Editing a minibinder against a CHY-type domain-containing protein

The target is a CHY-type domain-containing protein, or possibly one domain of it: MRPHVHGRTVDDETRCVHYATAVDIIAIRFACCDRYYPCHACHEEAEPHPVVLRPRAEWDAPGILCGACGTELSVTAYRASESCPACSADFNPRCRLHWDRYFEQ

The starting minibinder: GLLNAPGFSERERAIYEQIFRQMLRALREAIARGASPAELRRAVRARMNDYAPALEDLPGLPEEQARLVMAFFRRIAAARSEAAVDRVERRLLN

Folding the sequences together gives this model.
Amino acid sequence: MRPHVHGRTVDDETRCVHYATAVDIIAIRFACCDRYYPCHACHEEAEPHPVVLRPRAEWDAPGILCGACGTELSVTAYRASESCPACSADFNPRCRLHWDRYFEQ
Amino acid sequence: GLLNAPGFSERERAIYEQIFRQMLRALREAIARGASPAELRRAVRARMNDYAPALEDLPGLPEEQARLVMAFFRRIAAARSEAAVDRVERRLLN
Repeated sequence: MRPHVHGRTVDDETRCVHYATAVDIIAIRFACCDRYYPCHACHEEAEPHPVVLRPRAEWDAPGILCGACGTELSVTAYRASESCPACSADFNPRCRLHWDRYFEQ
Repeated sequence: GLLNAPGFSERERAIYEQIFRQMLRALREAIARGASPAELRRAVRARMNDYAPALEDLPGLPEEQARLVMAFFRRIAAARSEAAVDRVERRLLN
């Protein structure tokens, strides 16, 4: 069974009201609450606490969900990938602009 | 590769190369399935629309770099065979 995805999702592949293109298929496990959300805006809307960046020491633990197939990826594996290593679904290149919102650099 | 030209940051290069590689893969798959030229045009347009938010979030490229990027989009949009896709891919990598 795949982890529950919180936030305002619009389909079963983790697209949300903020990001719903064909390549918006990931959810992020936020370090501050350990909940999966499709994006920073979904987390900000739902949680009263500030975001905590995923510490580098935790980058080999599950941190990203591929919404296309339900595989959980480590942050390390996700950042090294342009597409899901389990199902080959393409990841949105836009996410590279936002890594500093989620991961300790 | 095309994006080895001066004026691209490493992050810009990675994003545009990923966009172009994803578009070329989608195009190659559609050609292999026997898609018509009209279907290919629609598929390229649909993918460009998927990437538009990413392109809008990037700072505006200098005029030279923007022209290089647009030339690549045009080559992808015109490719109709696996051989044409291969030629565009080689230009990206070399």

Every structure and binding outcome here is a computer prediction, and none has been measured.

The first trial is Q18K/D50R. The binder's Gln18, on helix 1, hydrogen bonds to target Arg96 and the backbone of Glu82 and Phe91, while its Asp50, on helix 2, touches target Thr21. In summary, this is a predicted setback against the reference, meaning the best design so far, which changes only when a variant beats it. No reliable bound structure emerges, perhaps because two added positive charges suit this arginine-rich site poorly.

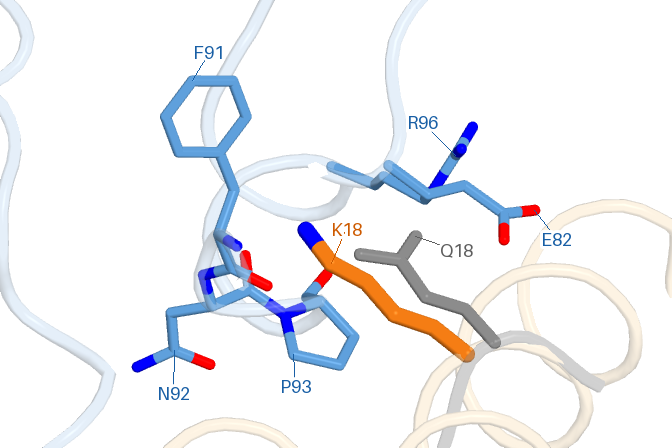
Q18K overlaid on the reference pose, with the old side chain gray, the new one orange, and target residues including Glu82, Phe91 and Arg96 blue. The close-ups each come from a single predicted structure, whose polar contacts are dashed; the text counts only contacts that most of the models share.

Q18H/Q22V/D50A/L58K edits the same pair, plus Gln22, which also bonds to the backbone of target Glu82 and Phe91, and Leu58, a loop residue against target Leu97. I read the prediction as a loss for binding. The new contacts are uncertain, but valine's side chain cannot make glutamine's hydrogen bonds.

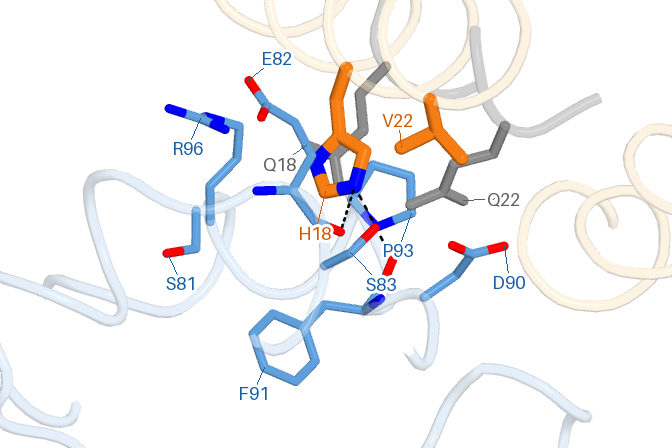
Q18H and Q22V beside target Glu82, Phe91 and Arg96.

D50N/P53D changes helix 2 where it meets target Thr21 and Arg94, respectively. Relative to the reference, it is predicted to bind worse. An aspartate near an arginine might seem attractive, but the binder finds no convincing placement, leaving the cause open.

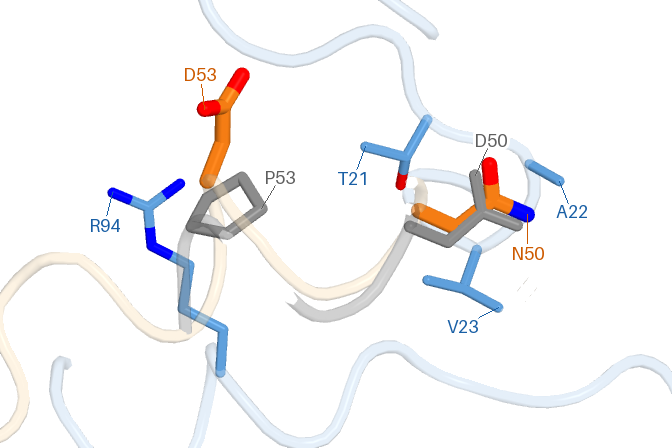
D50N and P53D overlaid on the reference pose near target Thr21 and Arg94.

I19V/R25V replaces Ile19, which rests on target Pro93, and Arg25, which forms a salt bridge with target Asp90. This variant is expected to bind more loosely. Its pose is unresolved, though less nonpolar bulk and a missing charge pair could both contribute.

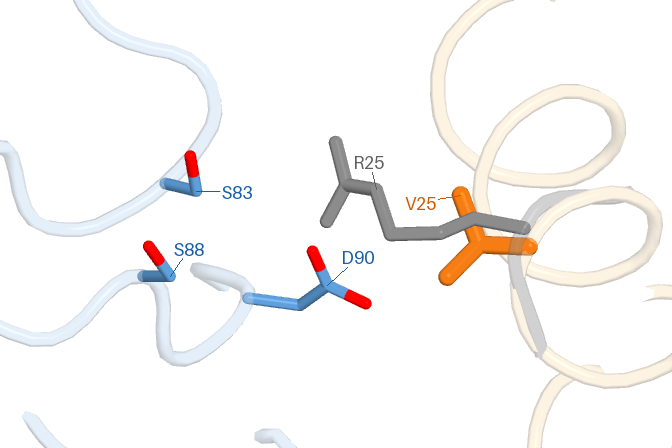
R25V overlaid on the reference pose near target Ser88 and Asp90.

R11Q/Q22M alters Arg11, lying against target Leu97, and the backbone-binding Gln22. The computed verdict is a setback. There is no trustworthy complex to inspect, but methionine lacks the amide that lets glutamine both donate and accept hydrogen bonds.

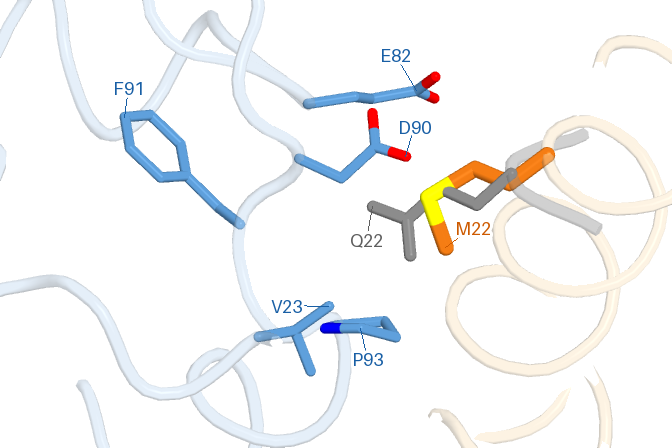
Q22M beside target Glu82, Asp90 and Phe91.

Q18Y/Q22W puts aromatic rings in place of both glutamines that hold the backbone of target Glu82 and Phe91. The way I see it, this is a predicted loss. The binder's placement is unclear, and I suspect bulky rings cannot reproduce that close polar fit.

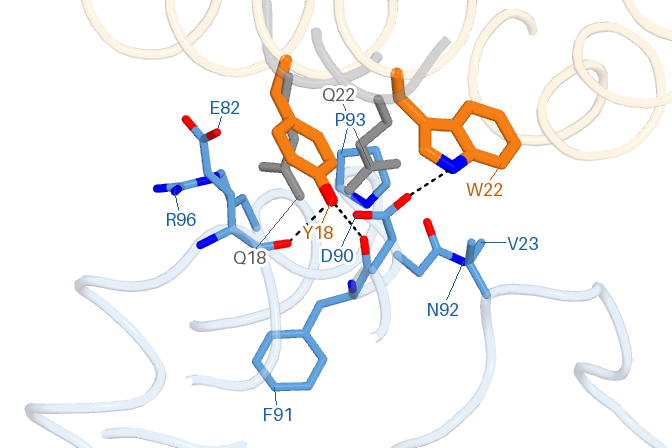
Q18Y and Q22W beside target Glu82, Phe91 and Pro93.

R47M/D50E changes Arg47, the helix 2 salt-bridge partner of target Asp90, and lengthens Asp50 beside target Thr21. Compared with the reference, modelled binding is worse. No dependable pose results, possibly because neutral methionine gives up the charge pair.

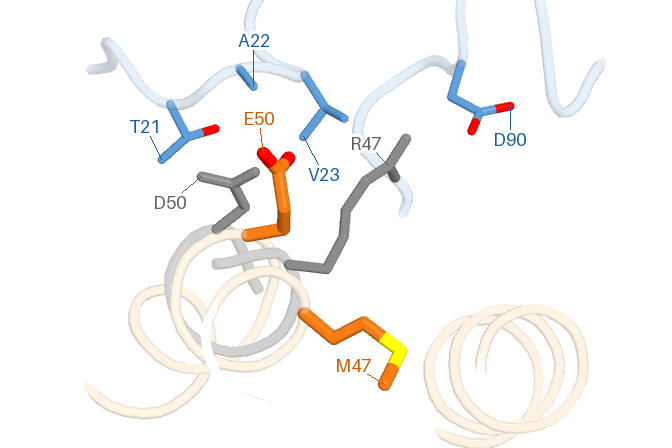
R47M and D50E beside target Asp90, Thr21 and Ala22.

Q22L/R25M/D50E/A54G edits two neighbors of target Asp90, Gln22 and Arg25 on the binder, along with Asp50 at target Thr21 and Ala54 at target Arg94. For this binder, the prediction is a looser hold. The contacts cannot be assigned, but two polar groups are gone, and glycine tends to destabilize helices.

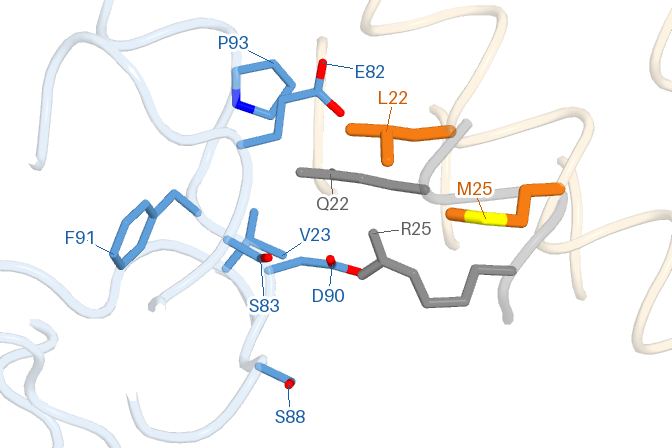
Q22L and R25M beside target Glu82, Asp90 and Phe91.

I15Y/R21H/Q22Y/Y51W reaches both contacting helices. Binder Ile15 touches target Arg96 and Leu97, Arg21 pairs with target Glu82, Gln22 holds the target backbone, and Tyr51 covers target Pro93. In short, it is a predicted setback. Without a settled pose, crowding by the larger rings is only a guess.

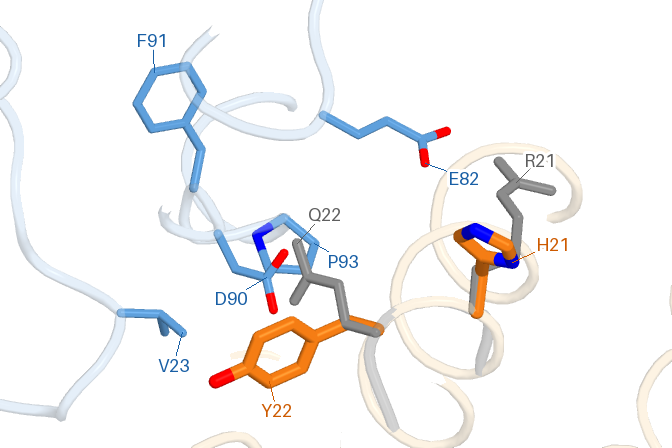
Q22Y and R21H overlaid on the reference pose near target Glu82 and Phe91.

R11L/I15V/A32R/D57E changes Arg11 and Ile15, both against target Leu97, along with Ala32, which has no steady contact, and Asp57, which pairs with target Arg94. I read this as a large predicted gain, and all four edits enter the reference.

Binder Glu57 keeps the salt bridge, now touches target Leu97 and His98, and hydrogen bonds to that histidine. Its extra carbon plausibly supplies the reach. Binder Leu11 and Val15 both lie against target Arg96 and Leu97, while the binder's Arg32 makes no lasting contact and its Gln18 loses the bond to target Glu82's backbone. No edit can take sole credit.

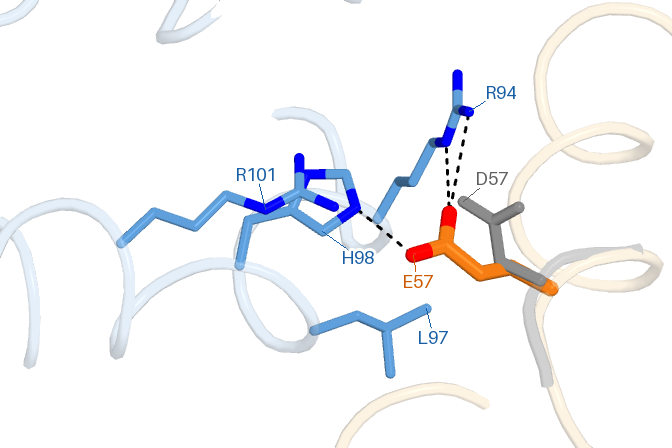
D57E beside target Arg94, Leu97 and His98.

Q18M/E29R/N49P/A54S replaces Gln18, bonded to target Phe91 and Arg96, and Ala54, against target Arg94, plus two residues without steady contacts. Relative to the reference, it is predicted to bind far worse. Binder Met18 still touches target Glu82 and Pro93 but makes no hydrogen bonds, and Ser54 loses its position's contact. Pro49 meets target Arg94 and Arg29 grazes target Asp90, apparently too little compensation. Proline may also distort helix 2.

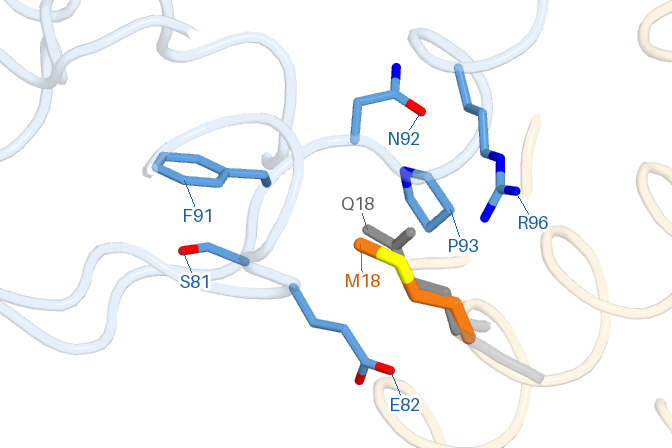
Q18M beside target Glu82, Phe91, Pro93 and Arg96.

L11V/F72G shortens Leu11, which lies on target Arg96 and Leu97, and removes the ring of Phe72, a helix 3 residue with no steady target contact. This variant is expected to bind more tightly and becomes the reference. Binder Val11 only brushes the same two residues, and Gly72 gains no partner, so these contacts do not explain the gain.

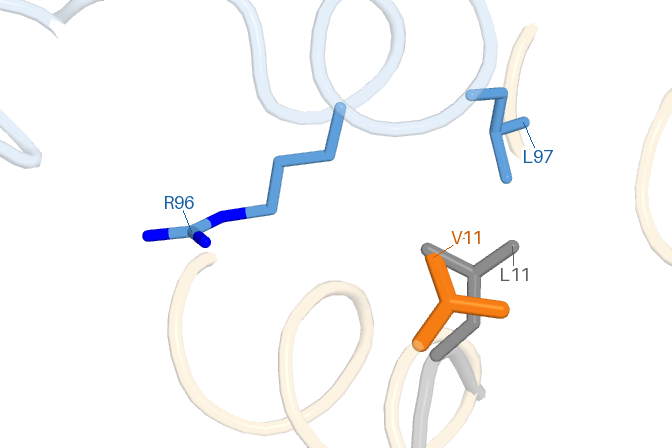
L11V beside target Arg96 and Leu97.

V11L/Q22I restores leucine at the lightly touching Val11 and replaces the backbone-binding Gln22. In summary, it is a large predicted setback. Binder Leu11 regains its packing, while Ile22 touches target Asp90 without bonding to the backbone of Glu82 or Phe91. Since leucine served in an earlier reference, I suspect the lost hydrogen bonds matter more.

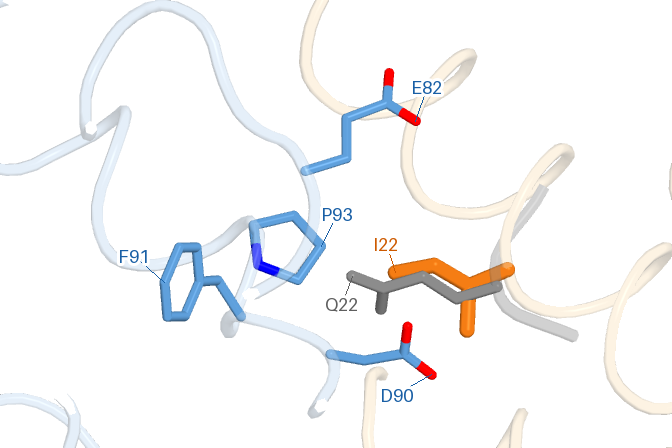
Q22I beside target Glu82, Asp90 and Phe91.

V11S/R21K/R47T/A54E edits Val11, the arginines paired with target Glu82 and Asp90, and Ala54 against target Arg94. As I see it, predicted binding takes a heavy loss. No clear pose appears. Threonine cannot keep a salt bridge, and glutamate may not fit alanine's space despite the positive charge nearby.

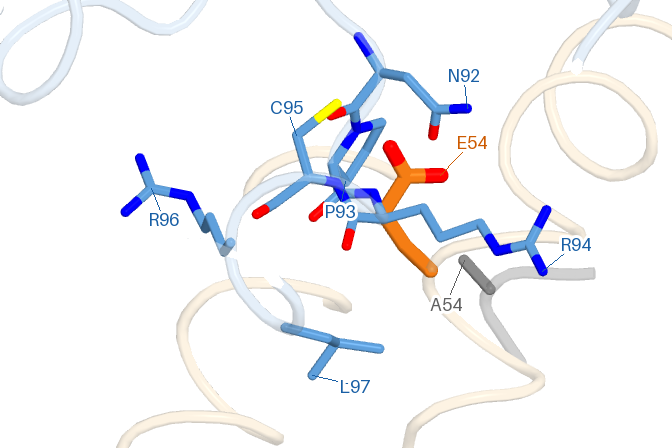
A54E overlaid on the reference pose near target Pro93, Arg94 and Leu97.

D50Q/A54Y changes Asp50, which now touches target Thr21 and bonds to the backbone of target Ala22, and Ala54 beside target Arg94. Against the reference, computed binding is far worse. The geometry is uncertain, but tyrosine could crowd the target and glutamine could miss the backbone bond.

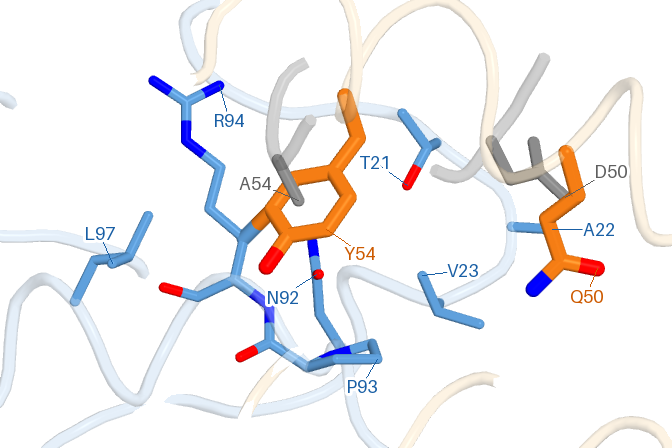
A54Y and D50Q beside target Arg94, Thr21 and Ala22.

A14K/V15D puts charges at Ala14, touching target Arg96, and Val15, touching target Arg96 and Leu97. Here the expected grip is much looser, with no credible bound arrangement. Burying aspartate against a leucine is likely costly.

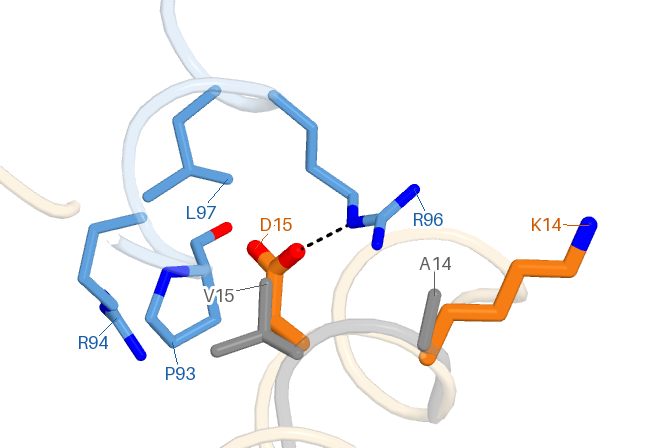
V15D and A14K beside target Arg96 and Leu97.

R32E/A52F/A54R/L55E changes Ala54, against target Arg94, and three residues lacking steady target contacts. The modelled verdict is a setback. Binder Phe52 now meets target Arg94, but the binder's Arg54 and Pro53 do not, and Gln18 loses its bond to target Arg96. The added bulk may shift how the helices sit.

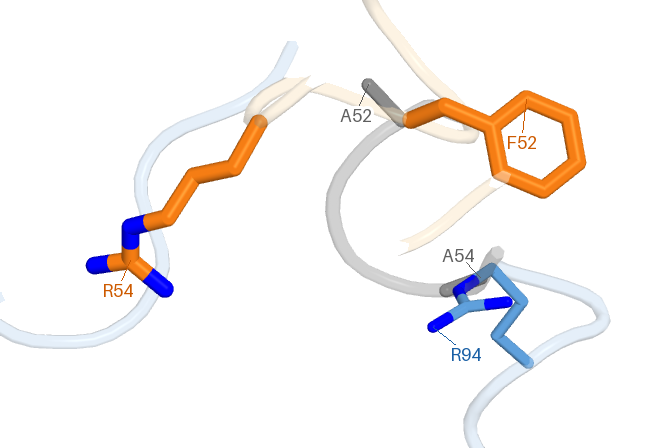
A54R and A52F beside target Arg94, with the reference binder overlaid on the variant's pose.

V15W/Q18Y/R47N/E57Y replaces Val15 at target Leu97, Gln18 at target Phe91 and Arg96, Arg47 at target Asp90, and Glu57 at target Arg94 and His98. To my eye, the prediction is a large loss. The binder cannot be placed reliably, perhaps because it adds large rings while removing salt-bridge partners.

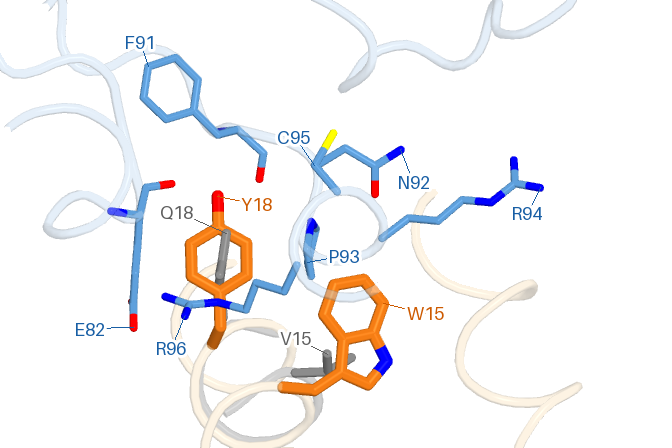
Q18Y and V15W overlaid on the reference pose near target Phe91, Pro93 and Arg96.

V11F/V15A/R25Y/L58I edits three residues around target Leu97, plus Arg25, which pairs with target Asp90 and bonds to the backbone of target Ser88. Relative to the reference, it is predicted to bind far worse. The contacts are unresolved, though disturbed packing and the missing arginine are both plausible causes.

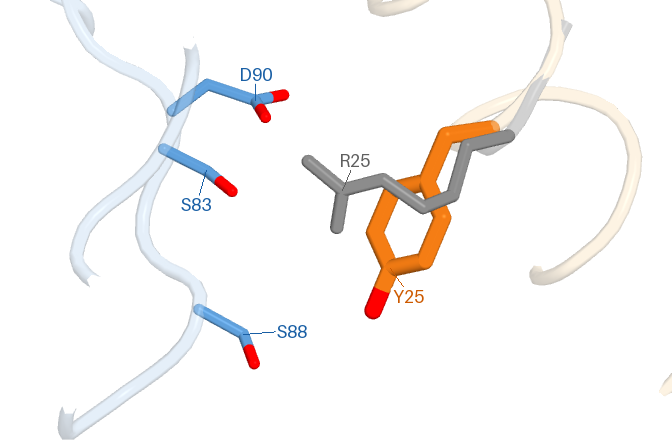
R25Y overlaid on the reference pose near target Ser88 and Asp90.

The best design overall comes from the L11V/F72G trial. It carries R11V/I15V/A32R/D57E/F72G relative to the start and is predicted to bind far better, with a confidently modelled interface.

Its sequence: GLLNAPGFSEVERAVYEQIFRQMLRALREAIRRGASPAELRRAVRARMNDYAPALEELPGLPEEQARLVMAGFRRIAAARSEAAVDRVERRLLN

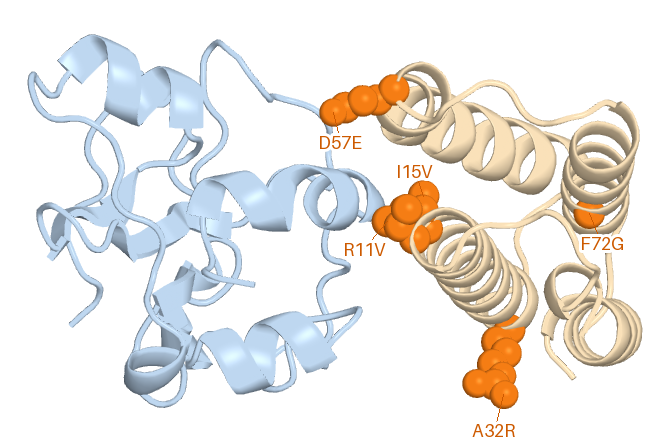
The final complex, with the target pale blue, the binder pale orange, and side chains that differ from the start as orange spheres.

On helix 1, the predictions favor glutamines at 18 and 22, whose amides between them hold the backbone of target Glu82 and Phe91. They also favor matched charges: Arg21 for target Glu82, Arg25 and Arg47 for target Asp90, and a glutamate at 57 that reaches target Arg94 and His98. Binder Asp50 adds a bond to the backbone of target Ala22.

The preferred packing puts binder Ile19 and Tyr51 on target Pro93, binder Ala14, Val15 and Leu58 around target Arg96 and Leu97, and binder Pro53 and Ala54 against target Arg94. Because edits always came in groups, each preference is an inference. With that caution, the predictions favor keeping the glutamines and salt bridges, and avoiding large rings or charges at binder positions 15 and 54.